Designing a minibinder against a DUF1330 domain-containing protein

The target is a DUF1330 domain-containing protein from Pseudomonadota.

Target sequence: MNNPALFVAEFEISDAEGMTPYLTQIGATLEPFGGRLVSLDHNVVSLEGDTVKGGMAVIAFDDMEKAQAWYHSAAYQAIIPIRQKAARTRAYIIDGLAQ

Starting binder sequence: SEEELYEEVFFLLPQQFFIAELKHEARERGLPPFTDEEIERVEAAFKRFWEELGGDSQKVAARKDELLEKILRER

A model of the two together, with the target as the first chain:
């Protein structure tokens, strides 16, 4: 079995209406790759290091190849500017442990 | 308010992921693609499901597969 991959995004929304076009389009970008929403939290408990401001989302993919292919797909890349204009984000992909 | 800034994300994102999961699973099962009209009904069904669970994202996450299977079986 391949190790799952987790796309992790920290997001601080500054324009909620500006986020809507991204939110209504992201599903279509994900469907070919099978991404699953694992966590969505706006009340993150910061313990050590810099405080997480805003919310976090975690999306799981069956493997790193699918996660990266989704992120770099033309369809997702086209909507990233919409998100970046409406929110400050920091995002990364990590390997998960074998299930 | 800060809560209003996140309100749209907390509804729309789970809804969009649900639709994506539904389409992916239908393809895996060899079922026909959903039409735009079918997707509109799925969106409405998800909204009712969300409201019945009080907008509680944890309860929705725990039970969304029940709704997904119901929709796939009823096609």
């Amino acid at each position: 079995m391949n190790n799952p991959a987790l796309f992790v995004a920290e997001f601080e929304i500054s324009d909620a209406e500006g986020m809507t076009p991204y939110l209504t389009q992201i599903g279509a970008t994900l469907e070919p790759f099978g991404g699953r929403l694992v966590s969505l939290d706006h009340n993150v408990v910061s313990l050590e290091g810099d405080t997480v401001k805003g919310g976090m989302a975690v999306i799981a993919f069956d493997d790193m190849e699918k996660a990266q292919a989704w992120y770099h797909s033309a369809a997702y890349q086209a909507i990233i500017p919409i998100r970046q204009k409406a929110a400050r984000t920091r995002a990364y992909i990590i390997d998960g442990l074998a299930q | 308010s800060e809560e209003e800034l996140y309100e749209e994300v907390f509804f729309l994102l789970p809804q969009q992921f649900f639709i994506a999961e539904l389409k992916h699973e239908a393809r895996e099962r060899g079922l026909p693609p959903f039409t735009d009209e079918e997707i509109e009904r799925v969106e409405a069904a998800f909204k009712r499901f969300w409201e019945e669970l009080g907008g509680d994202s944890q309860k929705v996450a725990a039970r969304k597969d029940e709704l997904l299977e119901k929709i796939l079986r009823e096609r």

None of these binders has been made or assayed, so all structures and outcomes are computed predictions.

What does L13E, in the binder's first helix, do to the starting design? Predicted binding is greatly reduced. Binder Leu13 rests on the target's Leu23, Leu37 and Leu40, whereas the glutamate variant cannot be placed reliably on the target. The likely cause is the cost of burying a charge among three leucines. The starting sequence remains the working design.

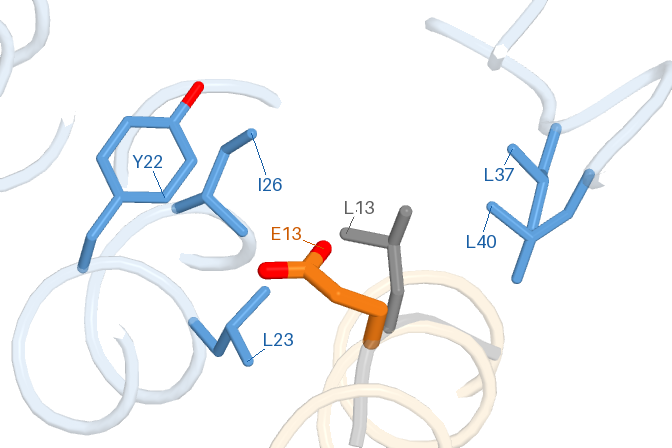
L13E is laid onto the earlier design's pose, with the old side chain gray, the new one orange, and target residues including Leu23, Leu37 and Leu40 blue. These views use one predicted model apiece and draw its polar contacts as dashes; the text follows the consensus of the predictions, so the two can differ.

How does Q15R, in the same helix, fare? Predicted binding is essentially unchanged. Neither glutamine nor arginine keeps a consistent contact with the target, which probably explains why the added charge matters little. Gln15 stays.

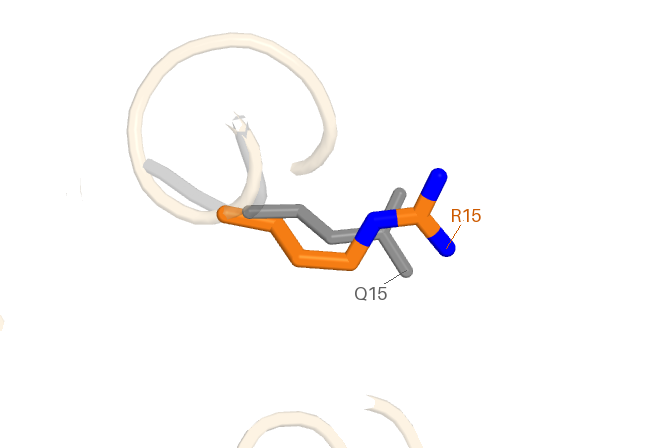
Q15R is shown with no target residue close enough to draw.

What follows from L5E, near the start of helix 1? The predicted effect is about neutral. Leucine lies against target Ile13, while glutamate lies against target Ala16. This position seems to accommodate a charge far more easily than binder position 13, but the mutation is not kept.

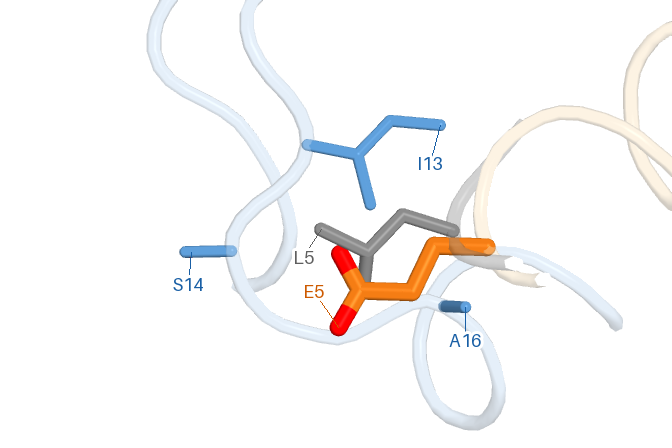
L5E appears beside target Ile13, Ser14 and Ala16.

What happens with the neighboring mutation E4W? The variant is predicted to bind about as well as the working design. Binder Glu4 only grazes target Ala16, and tryptophan finds no lasting partner despite its large ring. Binder Glu3 gains packing against target His42 without evident benefit, and Glu4 is retained.

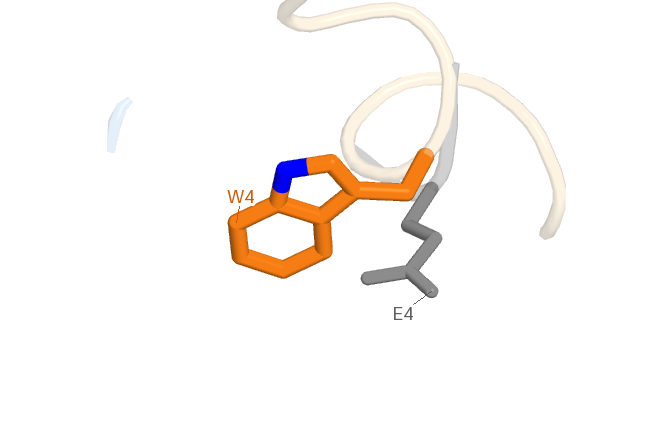
E4W is shown without any nearby target residue.

How does Q16S, midway along helix 1, compare? It is a better predicted binder. Glutamine leans on target Thr24, whereas serine hydrogen-bonds to the backbone of target Leu23 and Gly27. Binder Leu5 also picks up target Ala16, and binder Leu12 picks up target Thr20. The short side chain may let the helices settle closer in this design. Q16S enters the working design.

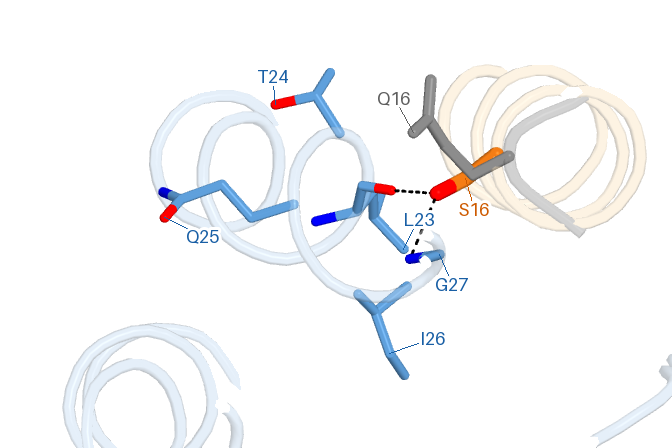
Q16S is seen against the target stretch from Leu23 to Gly27.

What is the effect of combining F17A in helix 1 with A61I in helix 3? The modelled interface improves greatly. Binder Phe17 touches target Leu30, Arg36, Leu37 and Ile59, of which alanine keeps only Leu37. Binder Ala61 has no consistent contact, but isoleucine spans the target strand from Leu37 to Leu40. Binder Lys23 and His24 also engage target Glu31, and His24 meets target Gly34.

The branched isoleucine plausibly gives helix 3 a hydrophobic foothold, while losing the ring may help helix 1 seat itself. Neither mutation is tried alone, so the credit cannot be divided. Both are carried forward.

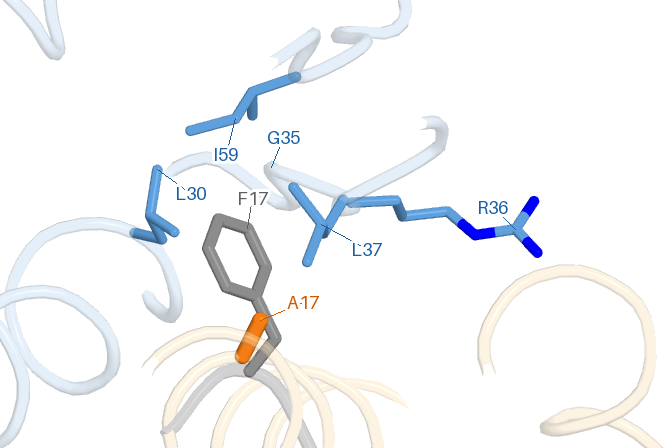
F17A is shown with target Leu30, Gly35, Arg36, Leu37 and Ile59.

What does L5V do on this background? Predicted binding stays about level. The shorter valine holds on to target Ile13 and gives up target Ala16, suggesting that the latter contact contributes little. The working design keeps Leu5.

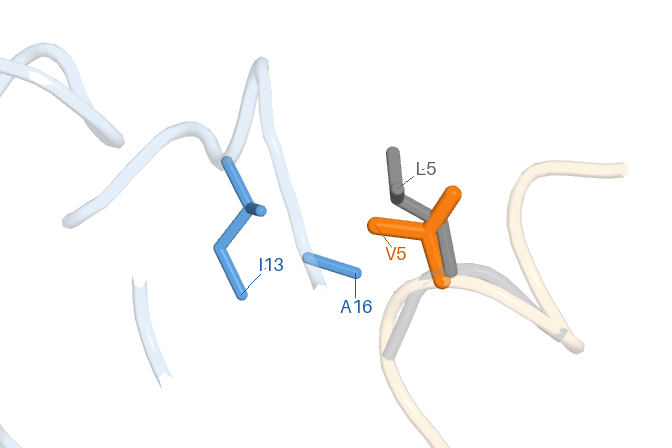
L5V sits next to target Ile13 and Ala16.

How does the design respond to A20G in helix 1? The predicted effect is positive. Alanine presses on target Gly27 and Glu31, which glycine hardly reaches, and binder Ala17 loses its packing against target Leu37. These contacts do not explain the gain, and glycine usually destabilizes a helix, although removing the methyl group might relieve crowding. Gly20 joins the working design.

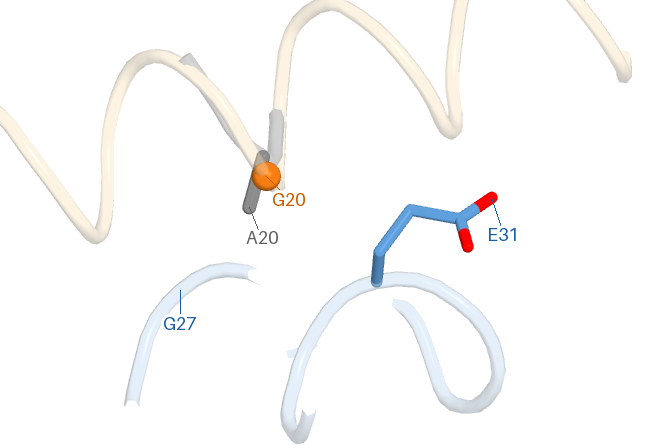
A20G is drawn opposite target Gly27 and Glu31.

What comes of L5M? The modelled interface is much the same. Methionine, another nonpolar residue of similar size, touches target Ile13 and Ala16 just as leucine does. The mutation is not adopted.

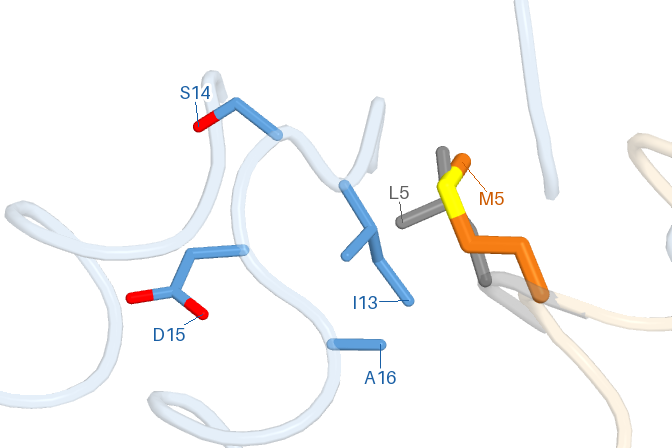
L5M lies alongside target residues Ile13 to Ala16.

How do A17E and H24M, both in helix 1, perform together? The variant is a far poorer predicted binder. Binder Ala17 only brushes target Gly27, Leu30 and Leu37, while glutamate contacts target Arg36 and Leu37 and hydrogen-bonds to the Leu37 backbone, as binder Lys64 now does too. Methionine preserves the packing of binder His24 against target Glu31 and Gly34 but loses its hydrogen bond to the Glu31 backbone.

A partly buried charge, the missing histidine bond or both could be responsible; the paired change cannot distinguish them. Both mutations are dropped.

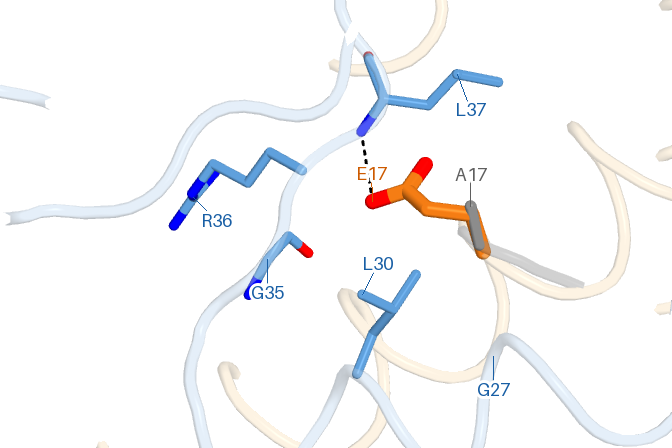
A17E is shown among target Gly27, Leu30, Gly35, Arg36 and Leu37.

What does L5E do in the current working design? Predicted binding is again about unchanged. Glutamate keeps target Ala16 and loses target Ile13. Hydrogen bonds to the target backbone appear elsewhere, from binder Ser16 to Thr24 and from binder Glu21 and Lys64 to Leu37, with no net advantage. Leu5 remains.

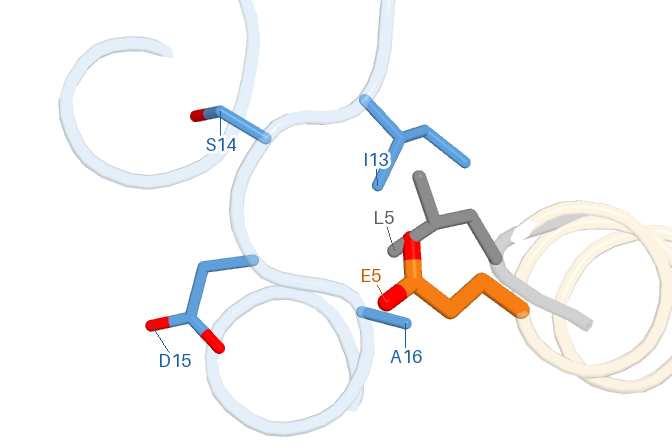
L5E is pictured with target Ile13, Ser14, Asp15 and Ala16.

How does E4M turn out? It makes no appreciable difference to predicted binding. Glutamate's glancing touch on target Ala16 gives way to a methionine with no stable contact. Binder Glu21 and Lys64 again bond to the backbone of target Leu37, so those bonds are not specific to this mutation. The variant is set aside.

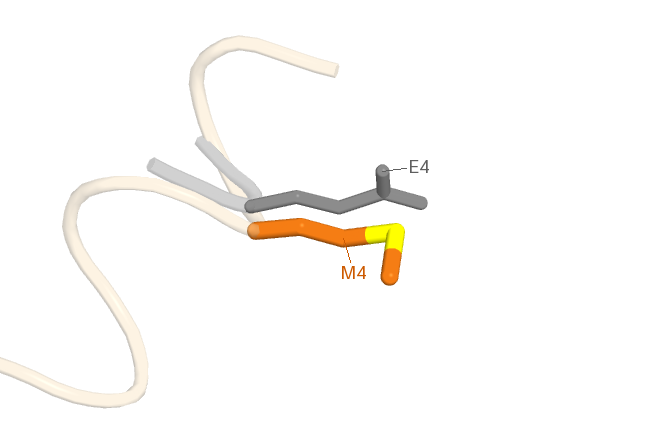
E4M is shown with no target residue in drawing range.

What is the result of I61L in helix 3? The predicted effect is roughly neutral. Leucine covers target Leu37, Ser39 and Leu40 but misses Val38, while binder Ala17 gains target Leu37 and binder Ser57 gains target Leu40. Either aliphatic shape appears to suit this strand, and Ile61 is retained.

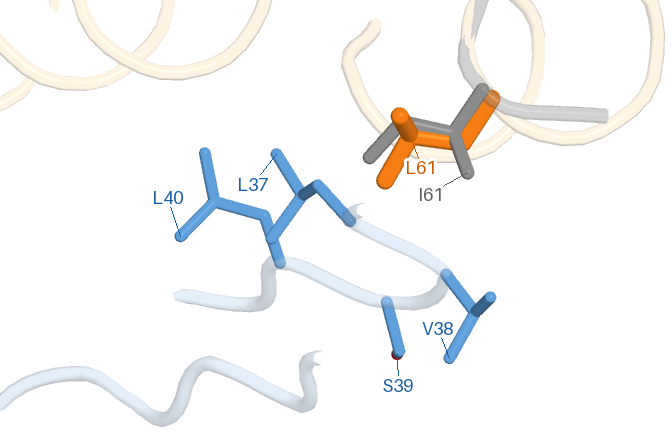
I61L faces target Leu37, Val38, Ser39 and Leu40.

What happens when P14A in helix 1 is paired with S57A in helix 3? The variant is predicted to bind more tightly. Binder Pro14 rests on target Leu37 and Leu40, which Ala14 only skims, whereas Ala57 makes firmer contact with Leu40 than serine does. Binder Ser16 and Lys64 add hydrogen bonds to the backbone of target Thr24 and Leu37, respectively. Target Leu37 also gains binder Ala17 and loses binder Leu13.

Replacing proline may regularize helix 1, and alanine may suit the nonpolar Leu40 better than a hydroxyl does, but their separate contributions are unknown. The working design takes both.

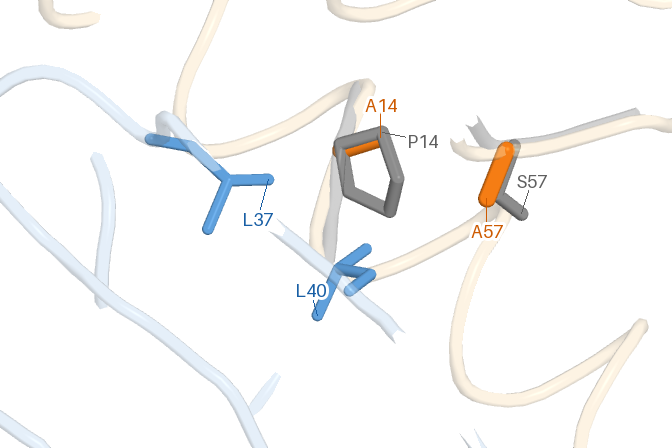
P14A and S57A are shown with target Leu37 and Leu40.

How does L5E fare together with S16Q? Predicted binding holds about steady. Glutamate again loses target Ile13, and glutamine trades serine's backbone hydrogen bonds for packing on target Leu23 and Thr24. Binder Glu2 gains a hydrogen bond to target His42 and binder Leu12 reaches target Thr20, while binder Ala17 and Gln58 lose target Leu37 and Ser39, respectively. Serine's earlier advantage may depend on its surroundings, or other changes may compensate. Neither mutation is kept.

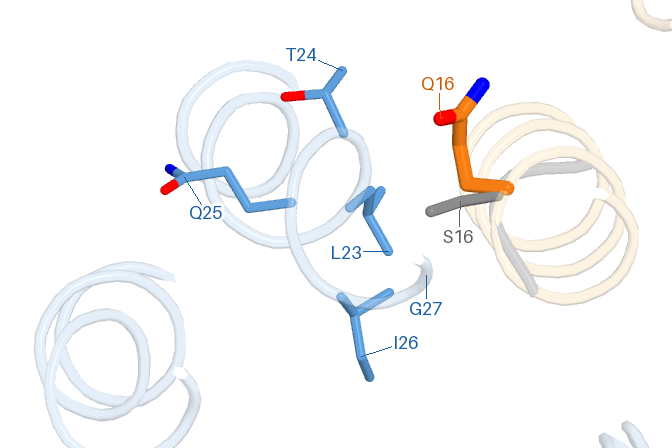
S16Q appears beside target residues Leu23 to Gly27.

What about S16N alone? It is a comparable predicted binder. Asparagine keeps the hydrogen bond to the backbone of target Leu23, loses those to Thr24 and Gly27, and lies against Leu23 and Thr24. Serine's full set of bonds thus seems dispensable here, though Ser16 stays.

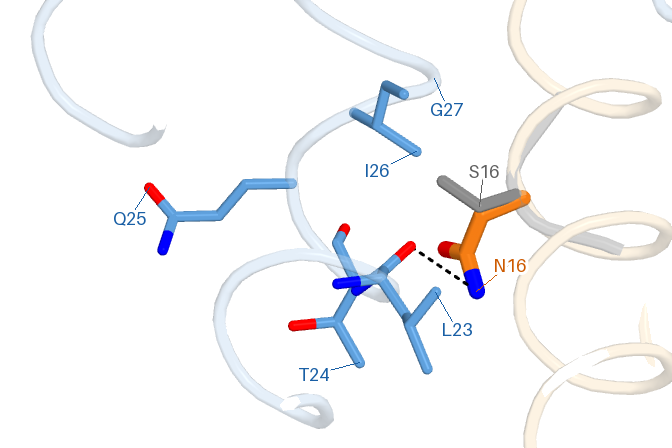
S16N is drawn with target Leu23, Thr24, Gln25, Ile26 and Gly27.

What does I61R do? The modelled interface deteriorates. Isoleucine covers target Leu37 through Leu40, whereas arginine touches only Val38 and bonds to its backbone. Binder Gln58 and Lys64 lose their hydrogen bonds to target Ser39 and Leu37, although binder Tyr6 gains target Gly55. Since leucine is tolerated here, lost hydrophobic coverage is the likely cause. Ile61 remains.

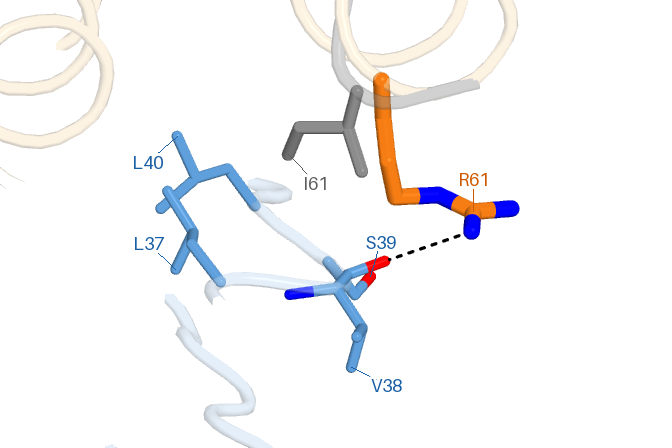
I61R is shown against the target strand from Leu37 to Leu40.

The best design overall carries P14A, Q16S, F17A, A20G, S57A and A61I. It is a far better predicted binder than the starting design, and its interface is modelled with confidence.

Final binder sequence: SEEELYEEVFFLLAQSAFIGELKHEARERGLPPFTDEEIERVEAAFKRFWEELGGDAQKVIARKDELLEKILRER

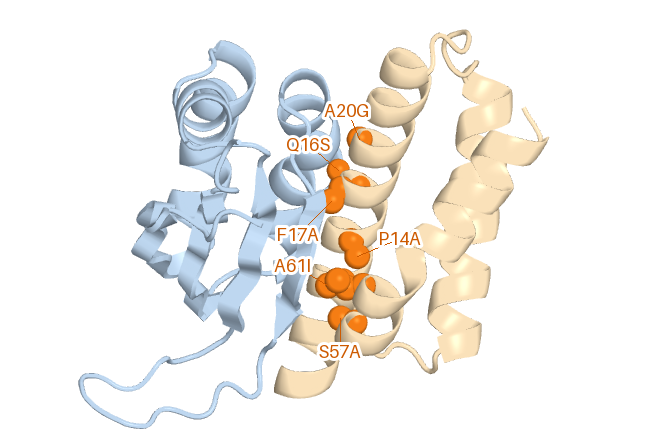
The whole final complex has the target in pale blue, the binder in pale orange and the side chains that differ from the start as orange spheres.

For this target, the predictions favor nonpolar side chains over its Leu23 and its strand from Leu37 to Leu40: leucine at binder position 13, and isoleucine or leucine at 61. They also favor small residues nearby, with glycine at 20 and alanine at 14, 17 and 57, although each alanine is supported only as part of a pair. Serine suits position 16, with asparagine and glutamine tolerated in later variants.

Other modelled contacts are never varied alone. Binder Tyr6, Val9 and Phe10 cover the target surface around Phe11, Ile13 and His42. Binder His24 and Arg27 hold target Glu31 through a backbone hydrogen bond and a salt bridge, while binder Gln58 and Lys64 bond to target Ser39 and Leu37.

Binder positions 4, 5 and 15 offer little predicted gain from the substitutions tried. The predictions argue against glutamate at 13, arginine at 61, and the combination of glutamate at 17 with methionine at 24.